# Side-chain swaps in a minibinder for an ArnR1-like winged helix-turn-helix protein

The binder covered a largely hydrophobic surface, edged with polar and charged residues, on an ArnR1-like winged helix-turn-helix domain-containing protein from Candidatus Micrarchaeota. The binder itself was a 68-residue pair of helices joined by a loop.

Target: MLSIFARPKPCRIMLLLRDSEGSWHLSKLAKSSDTTYVYVTHLITMMQKNGLVIIEAKGKKRIVKLTEKGQKIANIINELKNATEGERIK

Starting binder: MEEEAEAIEIIIKAIRNIVLKIIAAAILYGPVDEEVIEKLEKIIKKIIKAIKKIIKKLKKKKKKKKKD

Backbone model:
Amino acid sequence: MLSIFARPKPCRIMLLLRDSEGSWHLSKLAKSSDTTYVYVTHLITMMQKNGLVIIEAKGKKRIVKLTEKGQKIANIINELKNATEGERIK
Amino acid sequence: MEEEAEAIEIIIKAIRNIVLKIIAAAILYGPVDEEVIEKLEKIIKKIIKAIKKIIKKLKKKKKKKKKD
Repeated sequence: MLSIFARPKPCRIMLLLRDSEGSWHLSKLAKSSDTTYVYVTHLITMMQKNGLVIIEAKGKKRIVKLTEKGQKIANIINELKNATEGERIK
Repeated sequence: MEEEAEAIEIIIKAIRNIVLKIIAAAILYGPVDEEVIEKLEKIIKKIIKAIKKIIKKLKKKKKKKKKD
């Protein structure tokens, strides 16, 4: 649990968005990242400005997806998570 | 007891947290171009390799302790 709960929320959100089969509308992202809708919206707006995500309208839902740049960053975060999620020392 | 292993785990977590904070700043404040991404990929691979080596050493120590 510790290693999959990335402390910086932007990193956590990028990891969630790696799941391309998920329909990541903003309220779902907020719930899955343990934060508020307003805060997630702020983070997604910043990420969009940097070309890391896009927001697509699907009917009345707004879906967040990674761009090519976003995917590369998310993969780097995932590699770090996997390396630190190895066997625990107790 | 396990003081050495516990200290190493704390250091690995601290390194992970520092690296994640640097990535978070890049995500939010940019710019993130191909050169930045390539540099991040190289640095992260080196850090991951170092972490995996440390974890391997600790697995060997754990296995030896269990034999006693």

All structures and binding outcomes here were computed, and none was measured. Each design was built on, and compared with, the best so far, called the template. Residues belong to the binder unless assigned to the target.

## 1. L28M+Y29S

Late in helix 1, L28 packed on target P10, L43 and M46, and Y29 on target M46. With these swaps, predicted affinity increased, and both entered the template. M28 also reached target M47, perhaps through its greater flexibility, while S29 only grazed target N50. Backbone hydrogen bonding to that asparagine shifted from position 28 to G30 and V32.

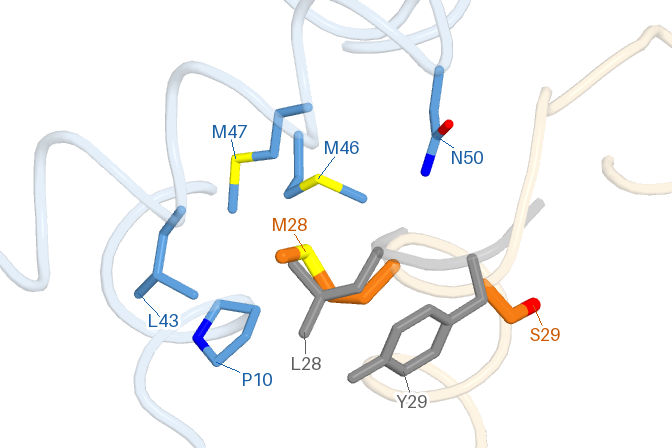
L28M+Y29S beside target P10, L43, M46, M47 and N50, with old side chains gray, new ones orange and target residues blue. These views use one predicted model apiece and draw its polar contacts as dashes; the discussion ignores those that don't recur across predictions.

## 2. A24I

A24, in helix 1, lay against target P8 and P10. The swap likely disfavored complex formation. I24 added target C11, but K21, I23 and M28 each lost a contact, suggesting that the branched side chain crowded its neighbors.

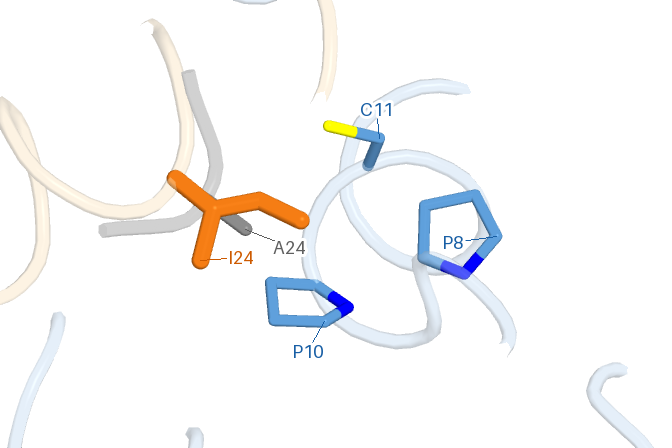
A24I with target P8, P10 and C11.

## 3. D33S+K56L

Loop residue D33 brushed target K69, and K56 in helix 2 had no stable partner. The predicted outcome for target engagement was essentially no change, so the template stood. Neither replacement gained a contact, consistent with peripheral positions.

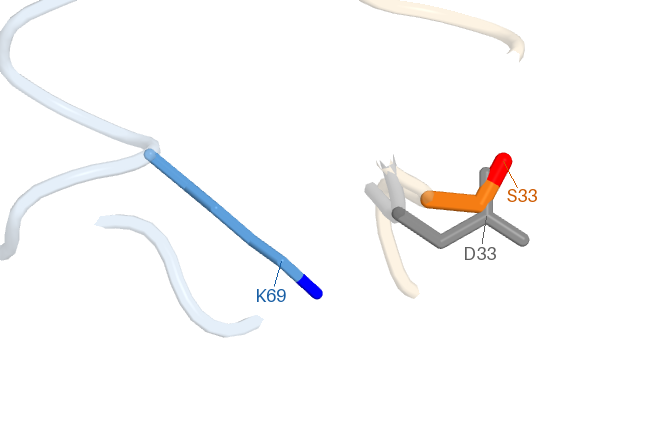
D33S near target K69.

## 4. V32A+I44L

In the loop, V32 packed on target L52 and I73 and made backbone hydrogen bonds to target N50 and K69. I44, in helix 2, met target I76. With these swaps, expected affinity fell sharply. L44 preserved its contact, but A32 kept only the bond to target K69, so loss of the valine's hydrophobic anchoring was the likelier cause.

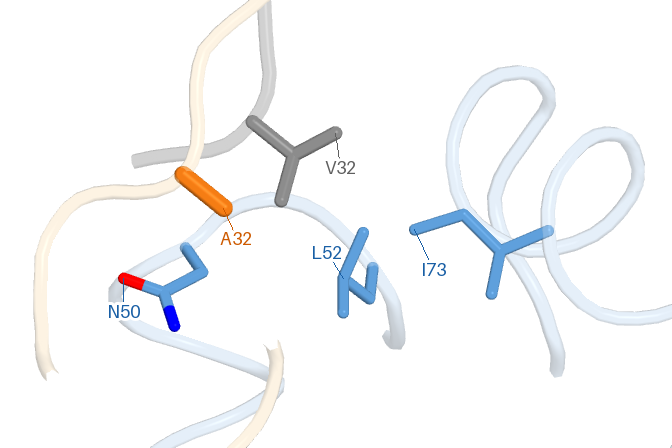
V32A with target N50, L52 and I73.

## 5. N17I+G30Y+V32Q

N17 in helix 1 grazed target A6, while G30 and V32 held the loop against target N50, L52 and I73. The combination likely disfavored complex formation to a large degree. I17 remained marginal, Y30 and Q32 merely brushed target K69, and E34 lost its salt bridge to target K72. A bulky ring and a polar amide probably dislodged the loop.

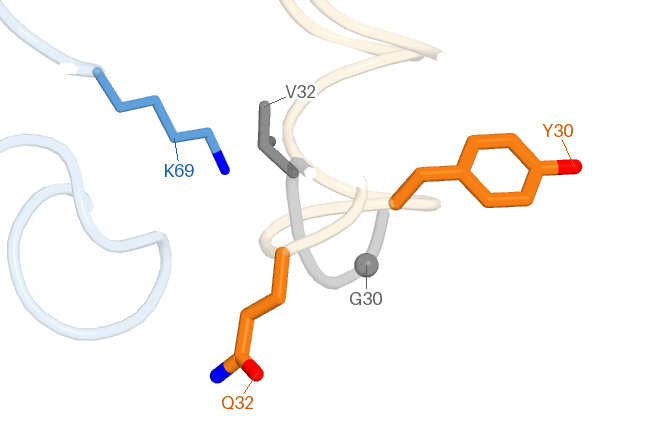
V32Q and G30Y near target K69, with the old binder laid onto the new pose.

## 6. S29H+L40I

S29 lightly touched target N50, and L40 in helix 2 skimmed target I73 and I76. The modelled outcome for engagement was a loss. H29 stayed peripheral and I40 made no lasting contact. G30 lost its bond to target N50 and M28 left target M47, suggesting a shift near the loop.

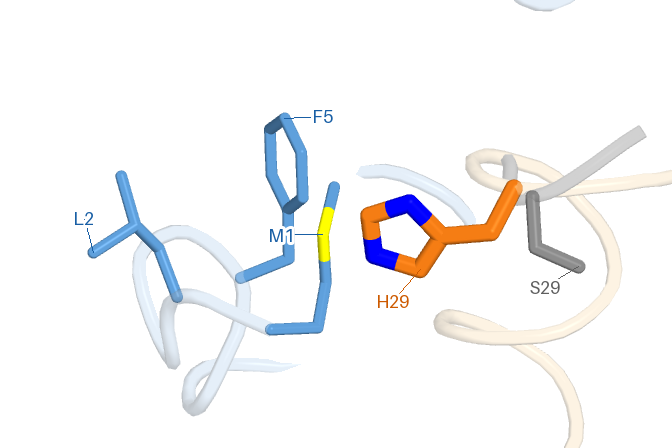
S29H, with target M1, L2 and F5 drawn.

## 7. L20F+E34P

L20, in helix 1, packed on target P8, C11 and L80, and E34, early in helix 2, paired with target K72. With these swaps, predicted affinity dropped steeply. F20 extended to target R7, I77 and K81, but P34 gave up the salt bridge. That loss, or proline's backbone constraint, may have outweighed the added packing.

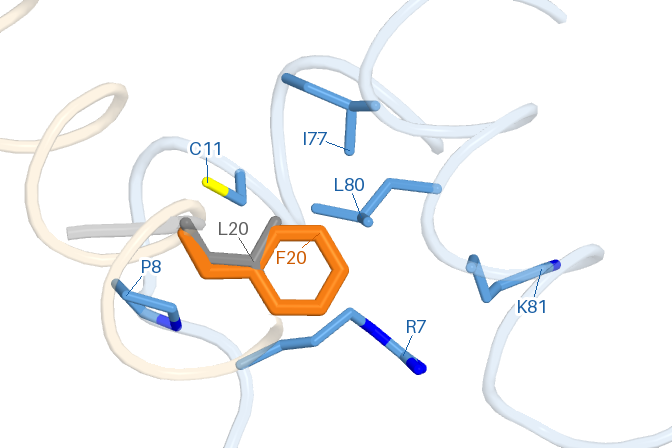
L20F among target R7, P8, C11, I77, L80 and K81.

## 8. N17T+V32I

N17 brushed target A6, and V32 sat on target L52 and I73. The pair likely disfavored complex formation. T17 remained marginal, while I32 kept target L52 but lost target I73 and the backbone bond to target N50. Even one extra carbon seemed to fit this site poorly.

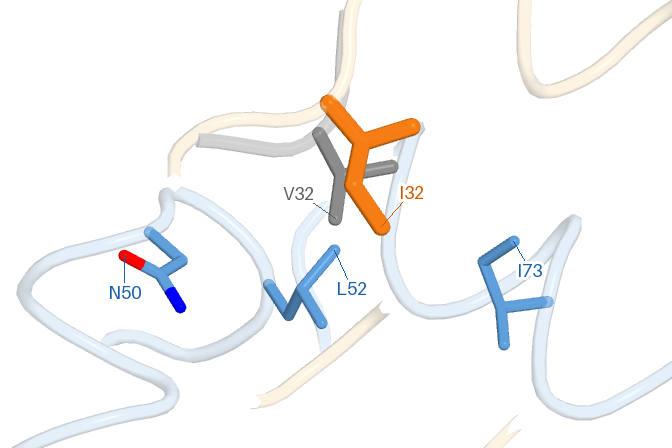
V32I with target N50, L52 and I73.

## 9. V19A+L20Y+E41K

In helix 1, V19 touched target L80, and L20 touched target P8, C11 and L80. E41, in helix 2, rested on target I76. The computed outcome for engagement was an improvement, and all three swaps joined the template. A19 and K41 kept the same partners. Y20 added target R7 and I77 and a hydrogen bond to target E85, while N17 bonded to the backbone of target I4. The ring's broad packing and polar tip offered a plausible explanation, though no design isolated tyrosine.

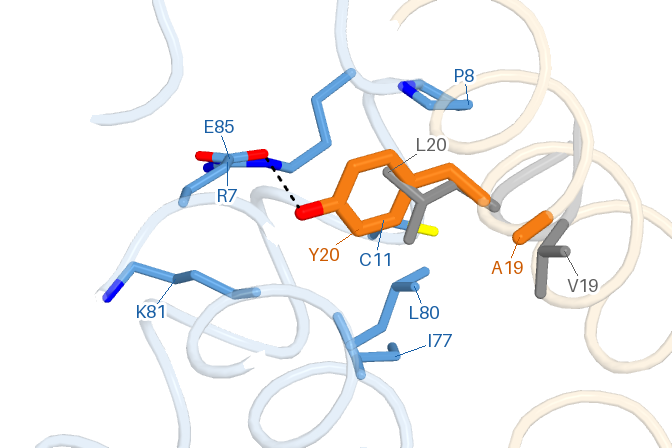
L20Y and V19A with target R7, P8, C11, I77, L80, K81 and E85.

## 10. P31A+D33E+L40Y

All three original residues made only glancing contacts: P31 with target N50, D33 with target K69, and L40 with target I73 and I76. With these swaps, expected affinity decreased greatly. No replacement held a contact, and G30 and V32 both lost their bonds to target N50. Removing proline may have loosened the loop, or Y40 may have displaced it.

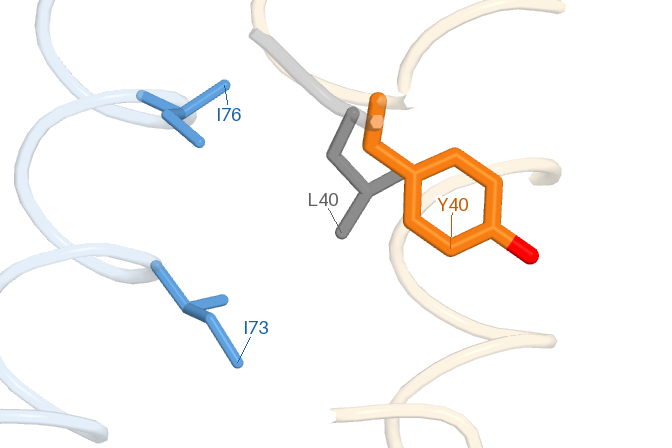
L40Y near target I73 and I76.

## 11. A5V

A5, early in helix 1, had no persistent target contact in this template. The swap likely favored complex formation and was carried forward. V5 also lacked a partner, although R16 gained a hydrogen bond to the backbone of target K90. No direct contact explained the gain.

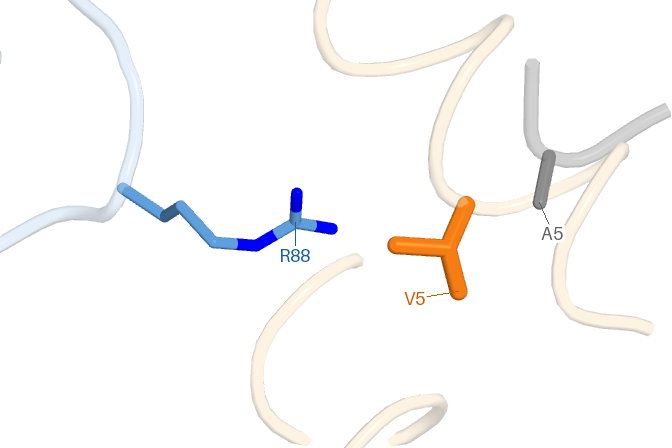
A5V with target R88.

## 12. K21R+G30P+L58A

K21 in helix 1 grazed target I4 and P8, the G30 backbone bonded to target N50, and L58 in helix 2 had no regular partner. The predicted outcome for engagement was a loss. R21 stayed marginal and A58 met target I89. P30 packed on target N50 without the hydrogen bond, and R16 left target L80 and K90. Either of those losses could have contributed.

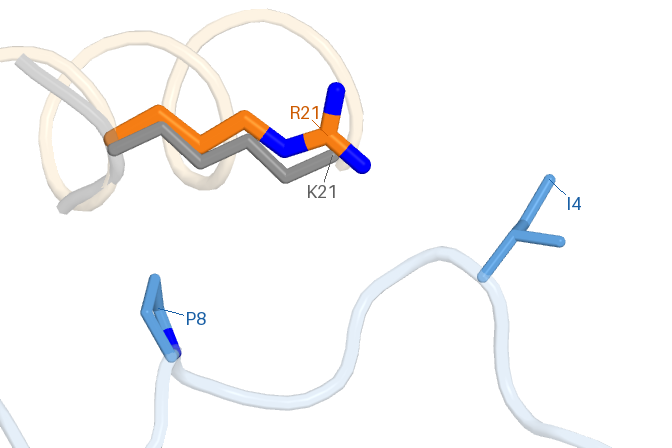
K21R near target I4 and P8.

## 13. A14V+R16T+I37E

In helix 1, A14 skimmed target I4 and F5, while R16 packed on target L80 and hydrogen-bonded to target T84 and K90. I37, in helix 2, lay on target K69, K72 and I73. With these swaps, modelled affinity decreased. V14 had no stable contact, T16 only packed on target T84, and E37 kept only target K72. Threonine probably lacked arginine's reach, and a charge near the lysines apparently failed to replace hydrophobic packing.

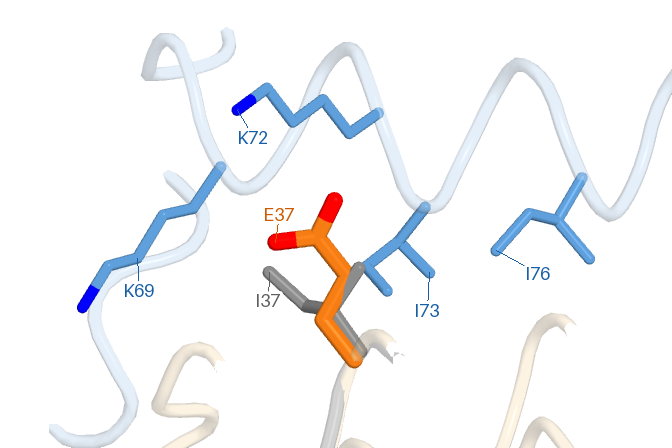
I37E with target K69, K72, I73 and I76.

## 14. I12F+R16M+N17Y

Along helix 1, I12 packed on target I89, R16 bonded to target T84 and K90, and N17 bonded to target I4 and packed on target I4 and F5. The combination likely disfavored complex formation. F12 moved to target L2 and T84, M16 packed on target F5, L80 and T84, and Y17 just brushed target F5. New packing appeared not to compensate for the lost hydrogen bonds.

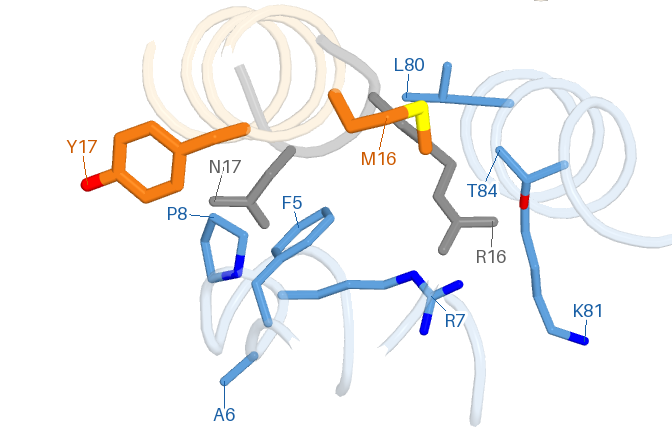
R16M and N17Y with target F5, A6, R7, P8, L80, K81 and T84.

## 15. I8A+G30P

I8 in helix 1 had no consistent target contact, and G30 bonded to target N50. The computed outcome for engagement was a large loss. A8 gained no partner, and P30 again traded the hydrogen bond for packing, pointing to the loop as the likely source.

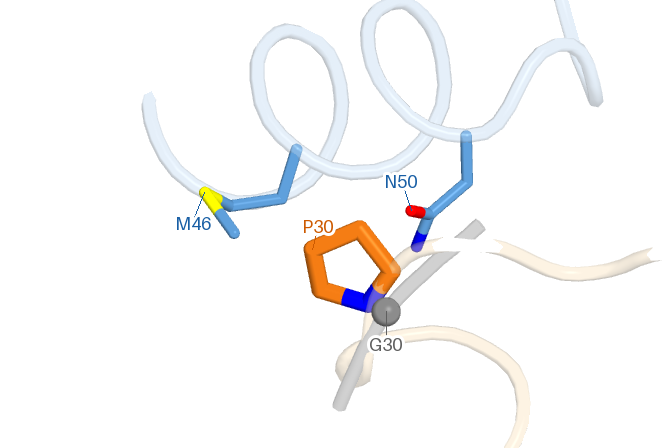
G30P with target M46 and N50.

## 16. G30P

Here G30, with its backbone bond to target N50, was replaced alone. With this swap, predicted affinity fell sharply, so I8A was not needed for such a loss. P30 packed on target N50 without bonding, and I10, I12 and R16 lost distant contacts. Proline lacks a backbone NH and cannot adopt many of glycine's conformations, which probably upset the loop.

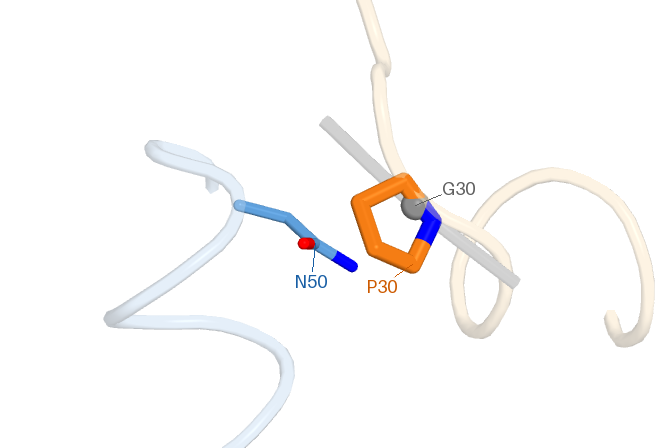
G30P beside target N50.

## 17. E6K+L40Q

E6 in helix 1 had no steady partner, and L40 lightly touched target I73 and I76. The pair likely disfavored complex formation strongly. No reliable bound arrangement emerged, so contacts could not explain the result. A polar residue at position 40 may have disturbed hydrophobic packing near the loop.

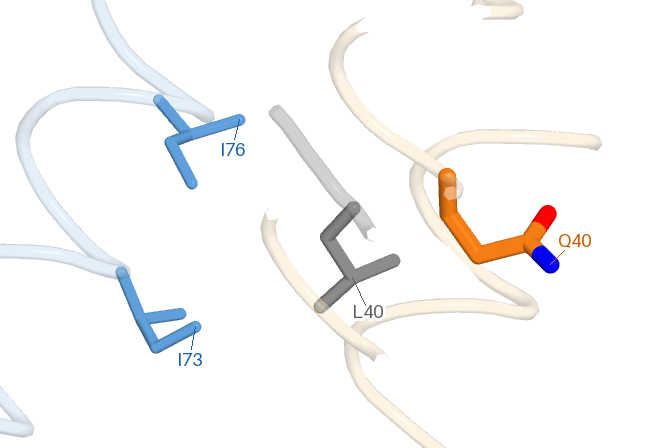
L40Q near target I73 and I76, with the variant laid onto the template's pose.

## The best design and the target's preferences

Design 11 was the best overall, carrying A5V+V19A+L20Y+L28M+Y29S+E41K. Its predicted binding was far better than that of the starting binder, and its interface was modelled with confidence.

Final binder: MEEEVEAIEIIIKAIRNIAYKIIAAAIMSGPVDEEVIEKLKKIIKKIIKAIKKIIKKLKKKKKKKKKD

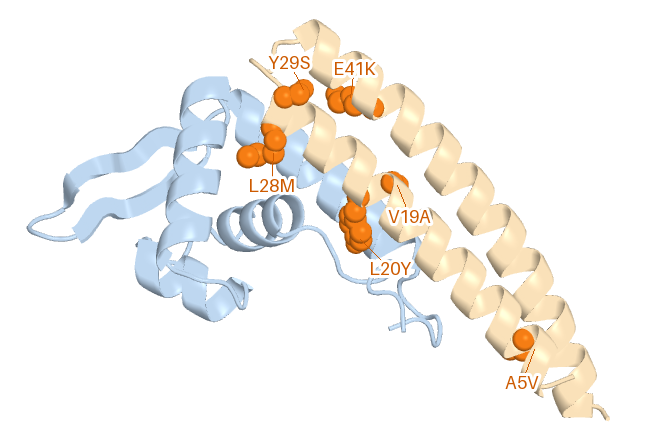
The final complex, with the target pale blue, the binder pale orange and side chains that differ from the start as orange spheres.

The predictions favored hydrophobic packing along helix 1: tyrosine at 20 across target P8, C11, I77 and L80, a small alanine at 24 against target P8 and P10, and methionine at 28 among target P10, L43, M46 and M47. I23, I27, I37, I44 and I48 completed the cover over target I73, I76, I77 and L80. In the loop, they favored glycine at 30 and valine at 32, preserving backbone bonds to target N50 and packing on target L52 and I73. At the edges, the favored design used R16 and N17 for hydrogen bonds, and E34 and K59 for salt bridges to target K72 and E87.

The clearest swaps to avoid were proline at 30 and isoleucine at 24, each tested alone. Every design that replaced R16, V32, E34, I37 or L40 also had weaker predicted binding, although other swaps always accompanied those changes.